Biochemist: The target is a DUF5678 domain-containing protein from a Thermoprotei archaeon: MSGVEVVELVKPGELDRVPPGKWAAIKDGKVVAWANSLEELRRVMEKKGYKRDEYYVIKVPSHNLLVV

The starting binder is a nanobody: QVQLVESGGGSVQAGGSLRLSCAASGSISSFETKAWFRQAPGKGREGVAVIGDSTYYADAVKGRFTISQDNAKNTLYLQMNSLKPEDTAMYYCAASRAIAGSGLGFPLQFYSYWGQGTQVTVSS

Computed backbone of the complex, before any changes:
């Protein structure tokens, strides 16, 4: 069954917590934080103690959406 | 659905150069991270070069290969110089809507969109 590899980046349901249009940080399949801009998100993650090479970032579409 | 198509592969003598191209059916700029991977016969697929939040390379190709993109032509490139026989492989372009920190773009599972590959053969 192909076409589900994107799911491994973020676990099912995790993006549902993130408001549309926000930038979300993903670690170990989970959303750790989100913010209005990439710059703000980086600052939030730094305050939480994460280095940039420890997490992924996605922009949640302004419409309800699914695939990264 | 977005399709990625590689071209520019071929046979070349060691020390030579090739430029690979990856054309996208949709806008290549809509993907946050783009990459080239390669797979030699009997081996696993491995990351070669990533362009996105930052640009980075596998150690084996640093200084010899350059990843770039041309949004106007909707194309991702891999300039390969000083080719060695160990660079012989099928080369794939790949894309993701996610942003990866340095080194995080090498795992295969990060990418949802893949081309079918173009063969590069480097002879002694």
């Amino acid at each position: 069954m192909s076409g589900v590899e994107v799911v491994e980046l973020v676990k099912p349901g995790e993006l549902d917590r993130v408001p549309p249009g926000k930038w979300a940080a993903i670690k170990d399949g989970k959303v750790v934080a989100w913010a209005n801009s990439l710059e703000e998100l980086r600052r939030v993650m730094e305050k939480k103690g994460y280095k940039r090479d420890e997490y992924y970032v996605i922009k949640v579409p302004s419409h309800n959406l699914l695939v990264v | 659905q977005v399709q990625l198509v590689e071209s520019g592969g071929g046979s070349v003598q060691a020390g030579g150069s090739l430029r690979l191209s990856c054309a996208a059916s949709g806008s290549i700029s809509s993907f946050e991270t783009k990459a080239w991977f390669r797979q030699a016969p009997g081996k696993g697929r491995e990351g070669v070069a990533v362009i996105g939040d930052s640009t980075y390379y596998a150690d084996a190709v640093k200084g010899r290969f350059t990843i770039s993109q041309d949004n106007a032509k909707n194309t991702l490139y891999l300039q390969m110089n000083s080719l060695k026989p160990e660079d012989t492989a099928m080369y794939y372009c790949a894309a993701s809507r996610a942003i990866a920190g340095s080194g995080l773009g090498f795992p295969l599972q990060f990418y949802s969109y893949w081309g079918q590959g173009t063969q590069v053969t480097v002879s002694s």

What does the site look like?

Structural biologist: Numbered sequentially along each chain, the target offers strand residues Trp23, Tyr56, Val57 and Ile58, helical Leu9, Leu38 and Arg42, and a loop from Arg52 to Tyr55. The binder meets it mainly through CDR3. Every effect on binding here is computed from a structure prediction model's assessment of the interface, so neither structures nor outcomes are measured.

Biochemist: How does the binder fare with Asp53→Gln/Ile99→Trp/Ala100→Ile/Ser112→Val?

Structural biologist: Binder Asp53, in CDR2, forms salt bridges with target Arg42 and Arg52. In CDR3, Ile99 rests against target Trp23 and Val57, Ala100 against Tyr56, and Ser112 against Val6. The design ranks lower than the start, with no reliable pose. Lost charge pairing or added bulk could be responsible.

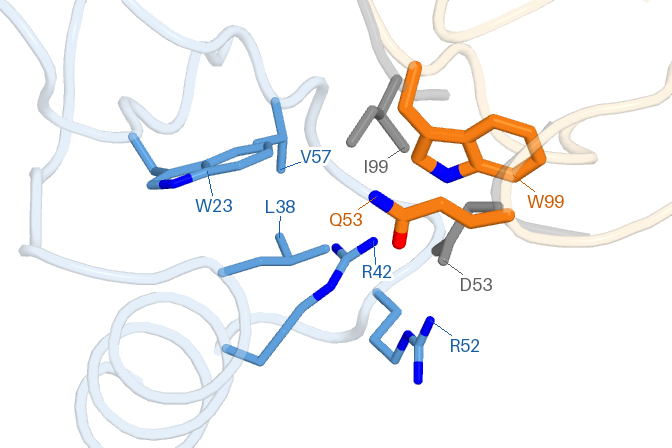
Ile99→Trp/Asp53→Gln on the earlier pose, with old side chains gray, new ones orange, and target residues including Trp23, Arg42 and Arg52 blue. Dashes in these pictures mark polar contacts in a single prediction; the discussion ignores those that don't recur across predictions.

Biochemist: What about Arg97→Gln/Ala98→Phe/Ala100→Lys/Phe110→Tyr, all in CDR3?

Structural biologist: Arg97 has no lasting contact and Ala98 grazes target Leu9, Val57 and Ile58. Ala100 and Phe110 lean on target Tyr56, Phe110 also on Leu9. This ranks lower too. Its placement is uncertain, and no single swap can be blamed.

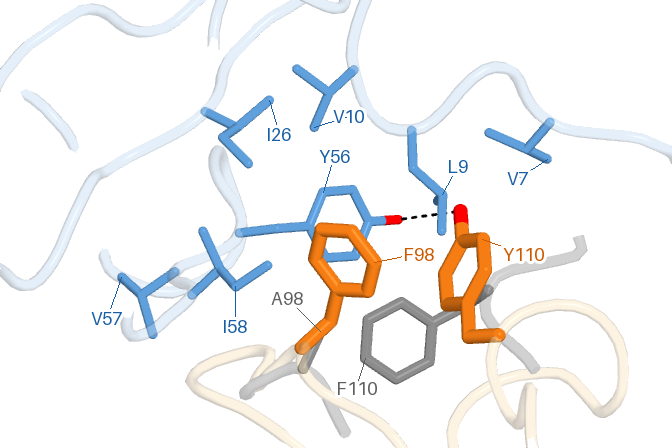
Ala98→Phe/Phe110→Tyr near target Leu9, Tyr56 and Ile58.

Biochemist: And Leu104→Phe alone?

Structural biologist: Leu104, in CDR3, lies along target Asp53 through Tyr56, its backbone hydrogen-bonding to Tyr56. Phenylalanine ranks lower and leaves the pose unsettled. A rigid ring may fit this stretch less well than leucine.

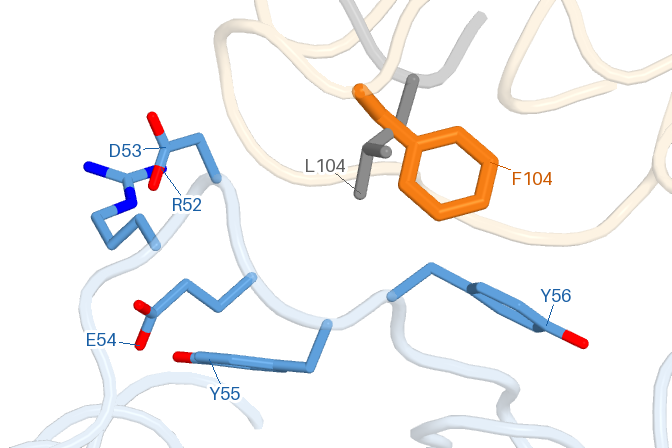
Leu104→Phe beside target Arg52 through Tyr56.

Biochemist: What does Ser102→Thr do?

Structural biologist: This CDR3 serine only brushes target Asp53. The design ranks lower, without a dependable pose. So faint a contact doesn't explain the result.

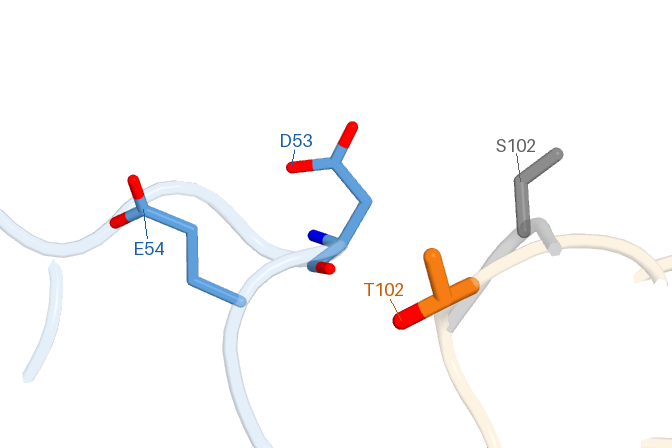
Ser102→Thr laid onto the earlier pose, near target Asp53 and Glu54.

Biochemist: How about Leu104→Ile/Phe110→Asp?

Structural biologist: Both old residues touch target Tyr56, with Leu104 also on the loop and Phe110 on Leu9. The pair ranks lower, so the start remains the incumbent. No clear pose emerges; a charge on that greasy surface may be costly, though isoleucine could contribute.

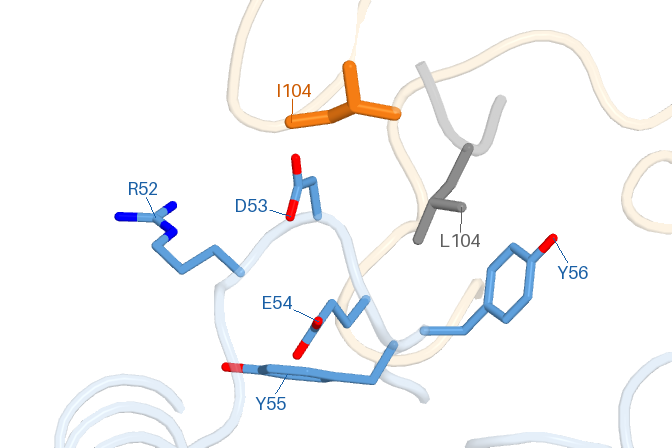
Leu104→Ile on the earlier pose, along target Arg52 through Tyr56.

Biochemist: And Ile99→Leu/Phe110→Leu?

Structural biologist: Ile99 touches target Trp23 and Val57 and shares a backbone hydrogen bond with Val57, while Phe110 covers Leu9 and Tyr56. This design ranks higher and becomes the incumbent. The pose shifts: Leu99 trades Trp23 for target Leu38 while keeping both interactions with Val57, Leu110 retains the same partners, and binder Ala98 settles against target Ile58. The leucines may let CDR3 seat more comfortably, but their effects can't be separated.

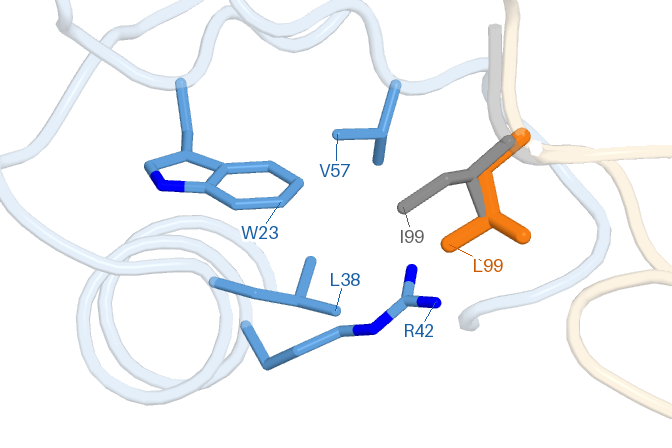
Ile99→Leu among target Trp23, Leu38 and Val57.

Biochemist: From there, what of Gly101→Val/Ser102→Asn?

Structural biologist: Both CDR3 residues just skim target Asp53. The result ranks far lower and cannot be placed reliably. Contacts don't account for that; perhaps the loop needs a backbone bend that glycine allows.

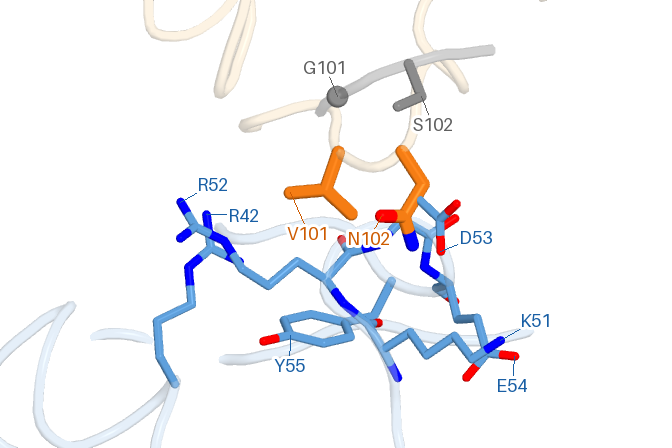
Gly101→Val/Ser102→Asn overlaid on the earlier pose, near target Arg52, Asp53 and Glu54.

Biochemist: What happens with Ser112→Gly/Tyr113→Gly?

Structural biologist: At the end of CDR3, Ser112 now grazes target Val6, and Tyr113 has no consistent partner on the target. This ranks far lower, with an unresolved pose. Little direct contact is at stake, so the glycines may instead loosen the loop's base.

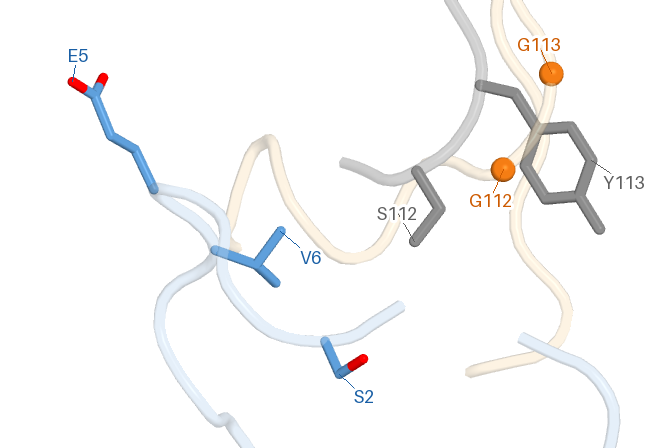
Ser112→Gly/Tyr113→Gly near target Ser2, Glu5 and Val6.

Biochemist: And Ala98→Phe by itself?

Structural biologist: Ala98 sits against target Ile58. With phenylalanine the design ranks higher and takes over as incumbent. The ring keeps Ile58 and reaches target Leu9, probably covering hydrophobic surface that a methyl group cannot. The same swap appears in an earlier, lower-ranking design, where its companions or the different background may mask the benefit.

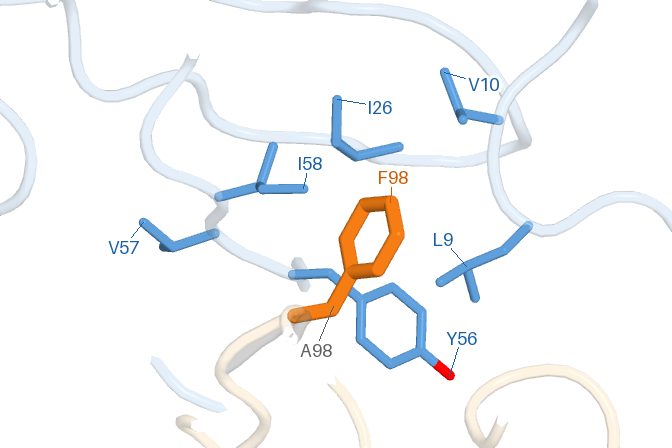
Ala98→Phe among target Leu9, Tyr56 and Ile58.

Biochemist: How does Leu110→Glu compare?

Structural biologist: In the incumbent, Leu110 leans on target Tyr56. Glutamate ranks far lower and yields no trustworthy pose. A carboxylate is costly to pull out of water, which suggests this position needs a nonpolar side chain.

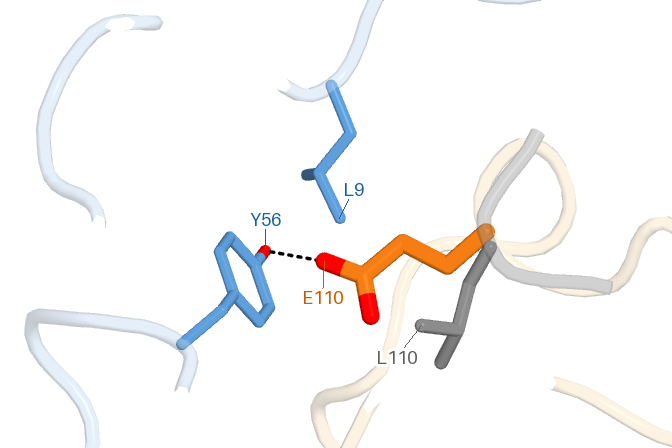
Leu110→Glu beside target Leu9 and Tyr56.

Biochemist: What about Gly101→Lys/Leu104→Ile?

Structural biologist: Gly101 has no persistent contact, while Leu104 still lines target Asp53 through Tyr56. The design ranks far lower, its placement unclear. Losing glycine's flexibility or branching the side chain closer to the backbone at 104 could distort the loop.

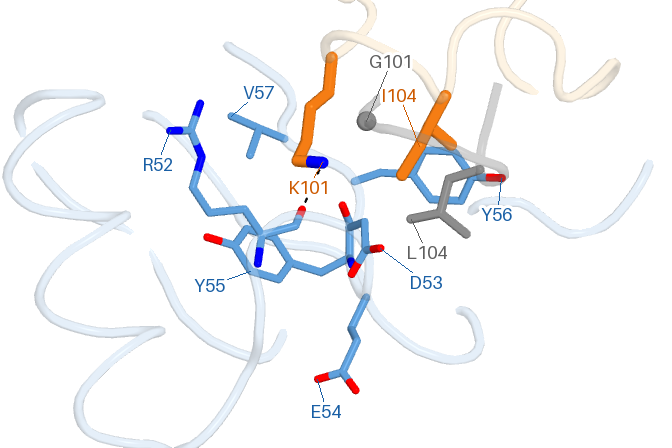
Leu104→Ile/Gly101→Lys along target Arg52 through Val57.

Biochemist: And Arg97→Glu/Phe98→Leu/Gln109→Arg/Leu110→Gly?

Structural biologist: Arg97 brushes target Val57 and Ile58, and Gln109 brushes Val7 and Leu9. Phe98 presses on Leu9 and Ile58, and Leu110 on Tyr56. Together the swaps rank far lower, with no settled pose. Shrinking two hydrophobic side chains is a plausible cause, though the charge changes may matter too.

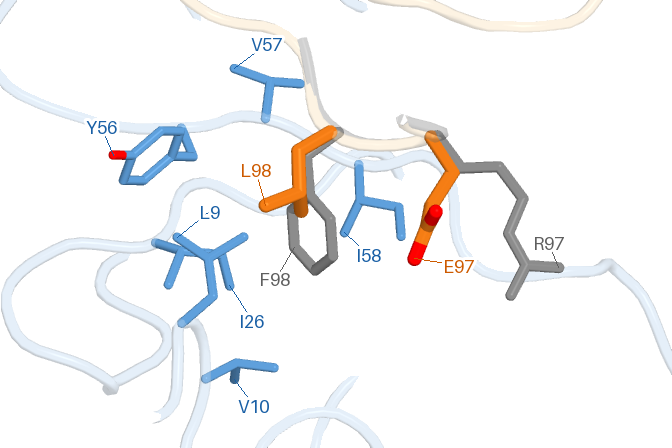
Phe98→Leu/Arg97→Glu on the earlier pose, near target Leu9, Val57 and Ile58.

Biochemist: What does Leu99→Pro give?

Structural biologist: Leu99 touches target Leu38 and Val57 and pairs with the Val57 backbone. Proline ranks far lower, and the prediction finds no convincing pose. It lacks an amide hydrogen and restricts the backbone, so it likely disrupts that pairing.

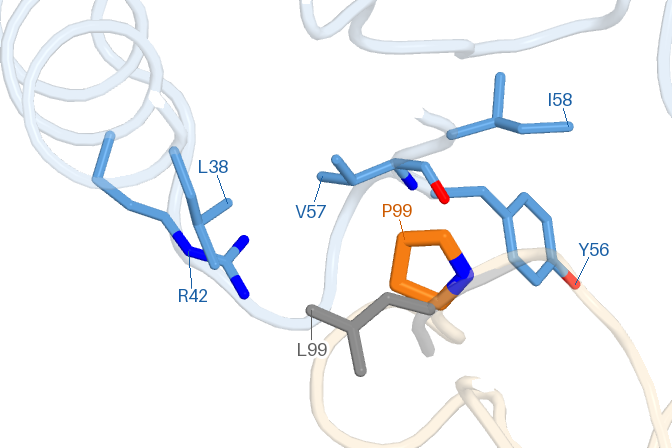
Leu99→Pro laid onto the earlier pose, beside target Leu38 and Val57.

Biochemist: And Phe98→Trp?

Structural biologist: Phe98 spans target Leu9 and Ile58. Tryptophan ranks lower, so phenylalanine stays. Yet the larger ring adds target Val10, Leu15, Ile26 and Tyr56, while binder Pro107 and Gln109 reach target Val7, Gln109 with a hydrogen bond to its backbone. These gains don't explain the drop; the bulk may strain the fit.

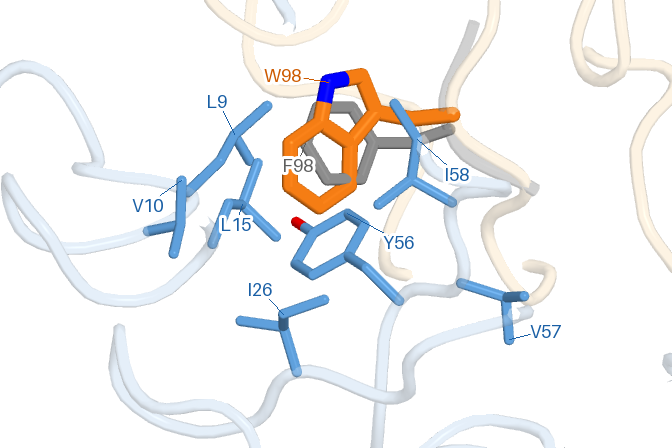
Phe98→Trp among target Leu9, Val10, Leu15, Ile26, Tyr56 and Ile58.

Biochemist: How about Arg97→Leu/Phe98→Leu/Ala100→Gly/Gly103→Ser?

Structural biologist: Arg97 skims target Val57 and Ile58, Phe98 meets Leu9 and Ile58, Ala100 meets Tyr56, and Gly103 has no regular partner. This ranks far lower, and its pose is doubtful. Reduced packing at 98 and 100 may be why, but neither swap is isolated.

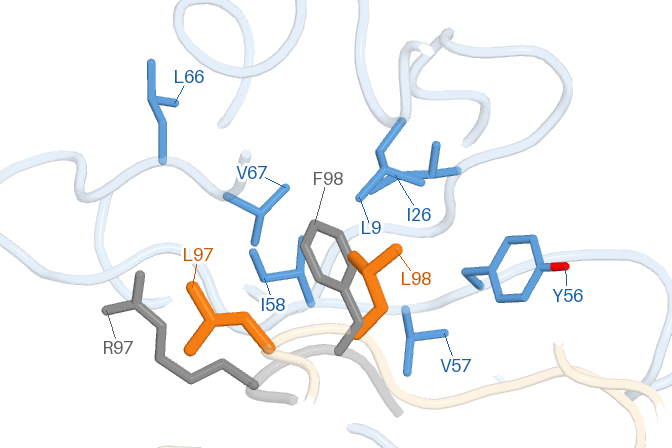
Phe98→Leu/Arg97→Leu near target Leu9, Val57 and Ile58.

Biochemist: And Ser102→Pro/Gly103→Ser/Gly105→Ala/Leu110→Met?

Structural biologist: Ser102 grazes target Asp53, neither glycine holds a contact, and Leu110 rests on target Tyr56. The design ranks far higher and becomes the incumbent. Pro102 now lies against target Asp53, and Ser103 hydrogen-bonds with that residue's side chain and backbone. Met110 covers target Leu9 and Tyr56, while Ala105 has no stable contact. Binder Phe98 gains Tyr56, though Leu104 loses its backbone hydrogen bond to it. A stiffer loop, new polar bonds and methionine's reach may all help, but none can take sole credit.

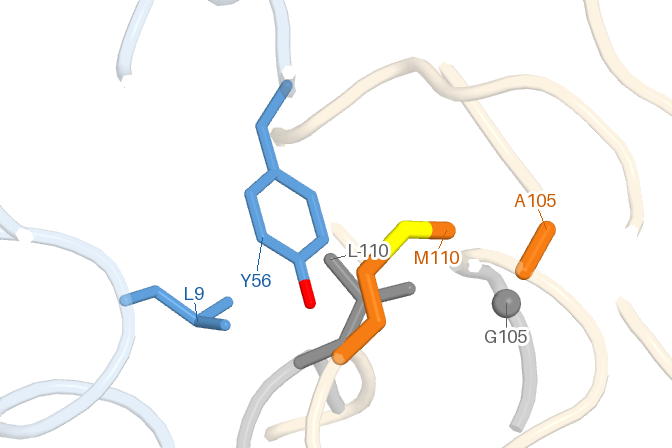
Leu110→Met/Gly105→Ala with target Leu9 and Tyr56.

Biochemist: Which design is best overall?

Structural biologist: That one, which ranks far higher than the start and has a confidently predicted interface. It carries Ala98→Phe/Ile99→Leu/Ser102→Pro/Gly103→Ser/Gly105→Ala/Phe110→Met and reads: QVQLVESGGGSVQAGGSLRLSCAASGSISSFETKAWFRQAPGKGREGVAVIGDSTYYADAVKGRFTISQDNAKNTLYLQMNSLKPEDTAMYYCAASRFLAGPSLAFPLQMYSYWGQGTQVTVSS

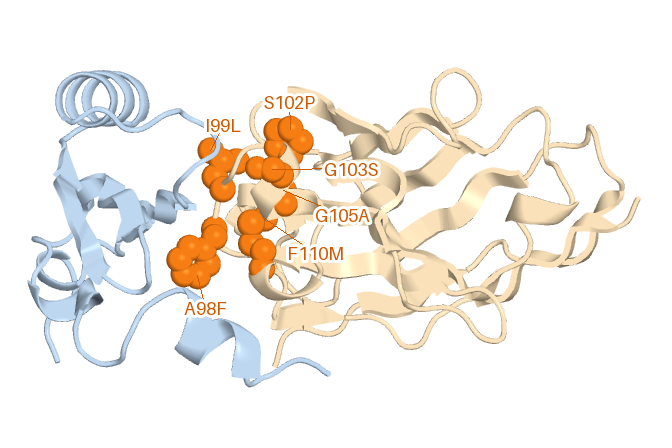
The final complex, with the target pale blue, the binder pale orange, and side chains that differ from the start as orange spheres.

Biochemist: So what does this target want from a binder?

Structural biologist: The predictions favor hydrophobic cover for target Leu9, Tyr56 and Ile58: phenylalanine at binder position 98, over alanine or tryptophan, and a nonpolar chain such as methionine or leucine at 110. The best design keeps Ala100 and Leu104 against target Tyr56, with Leu99 pairing its backbone with target Val57. Around that core, binder Pro102 and Ser103 engage target Asp53, the binder's own Asp53 bridges to target Arg42 and Arg52, and Glu32 in CDR1 rests on target Trp23.

The predictions disfavor an acid at 110, proline at 99, phenylalanine at 104 and threonine at 102. Replacing Gly101 or putting glycines at 112 and 113 also looks risky, although that evidence comes only from combined swaps.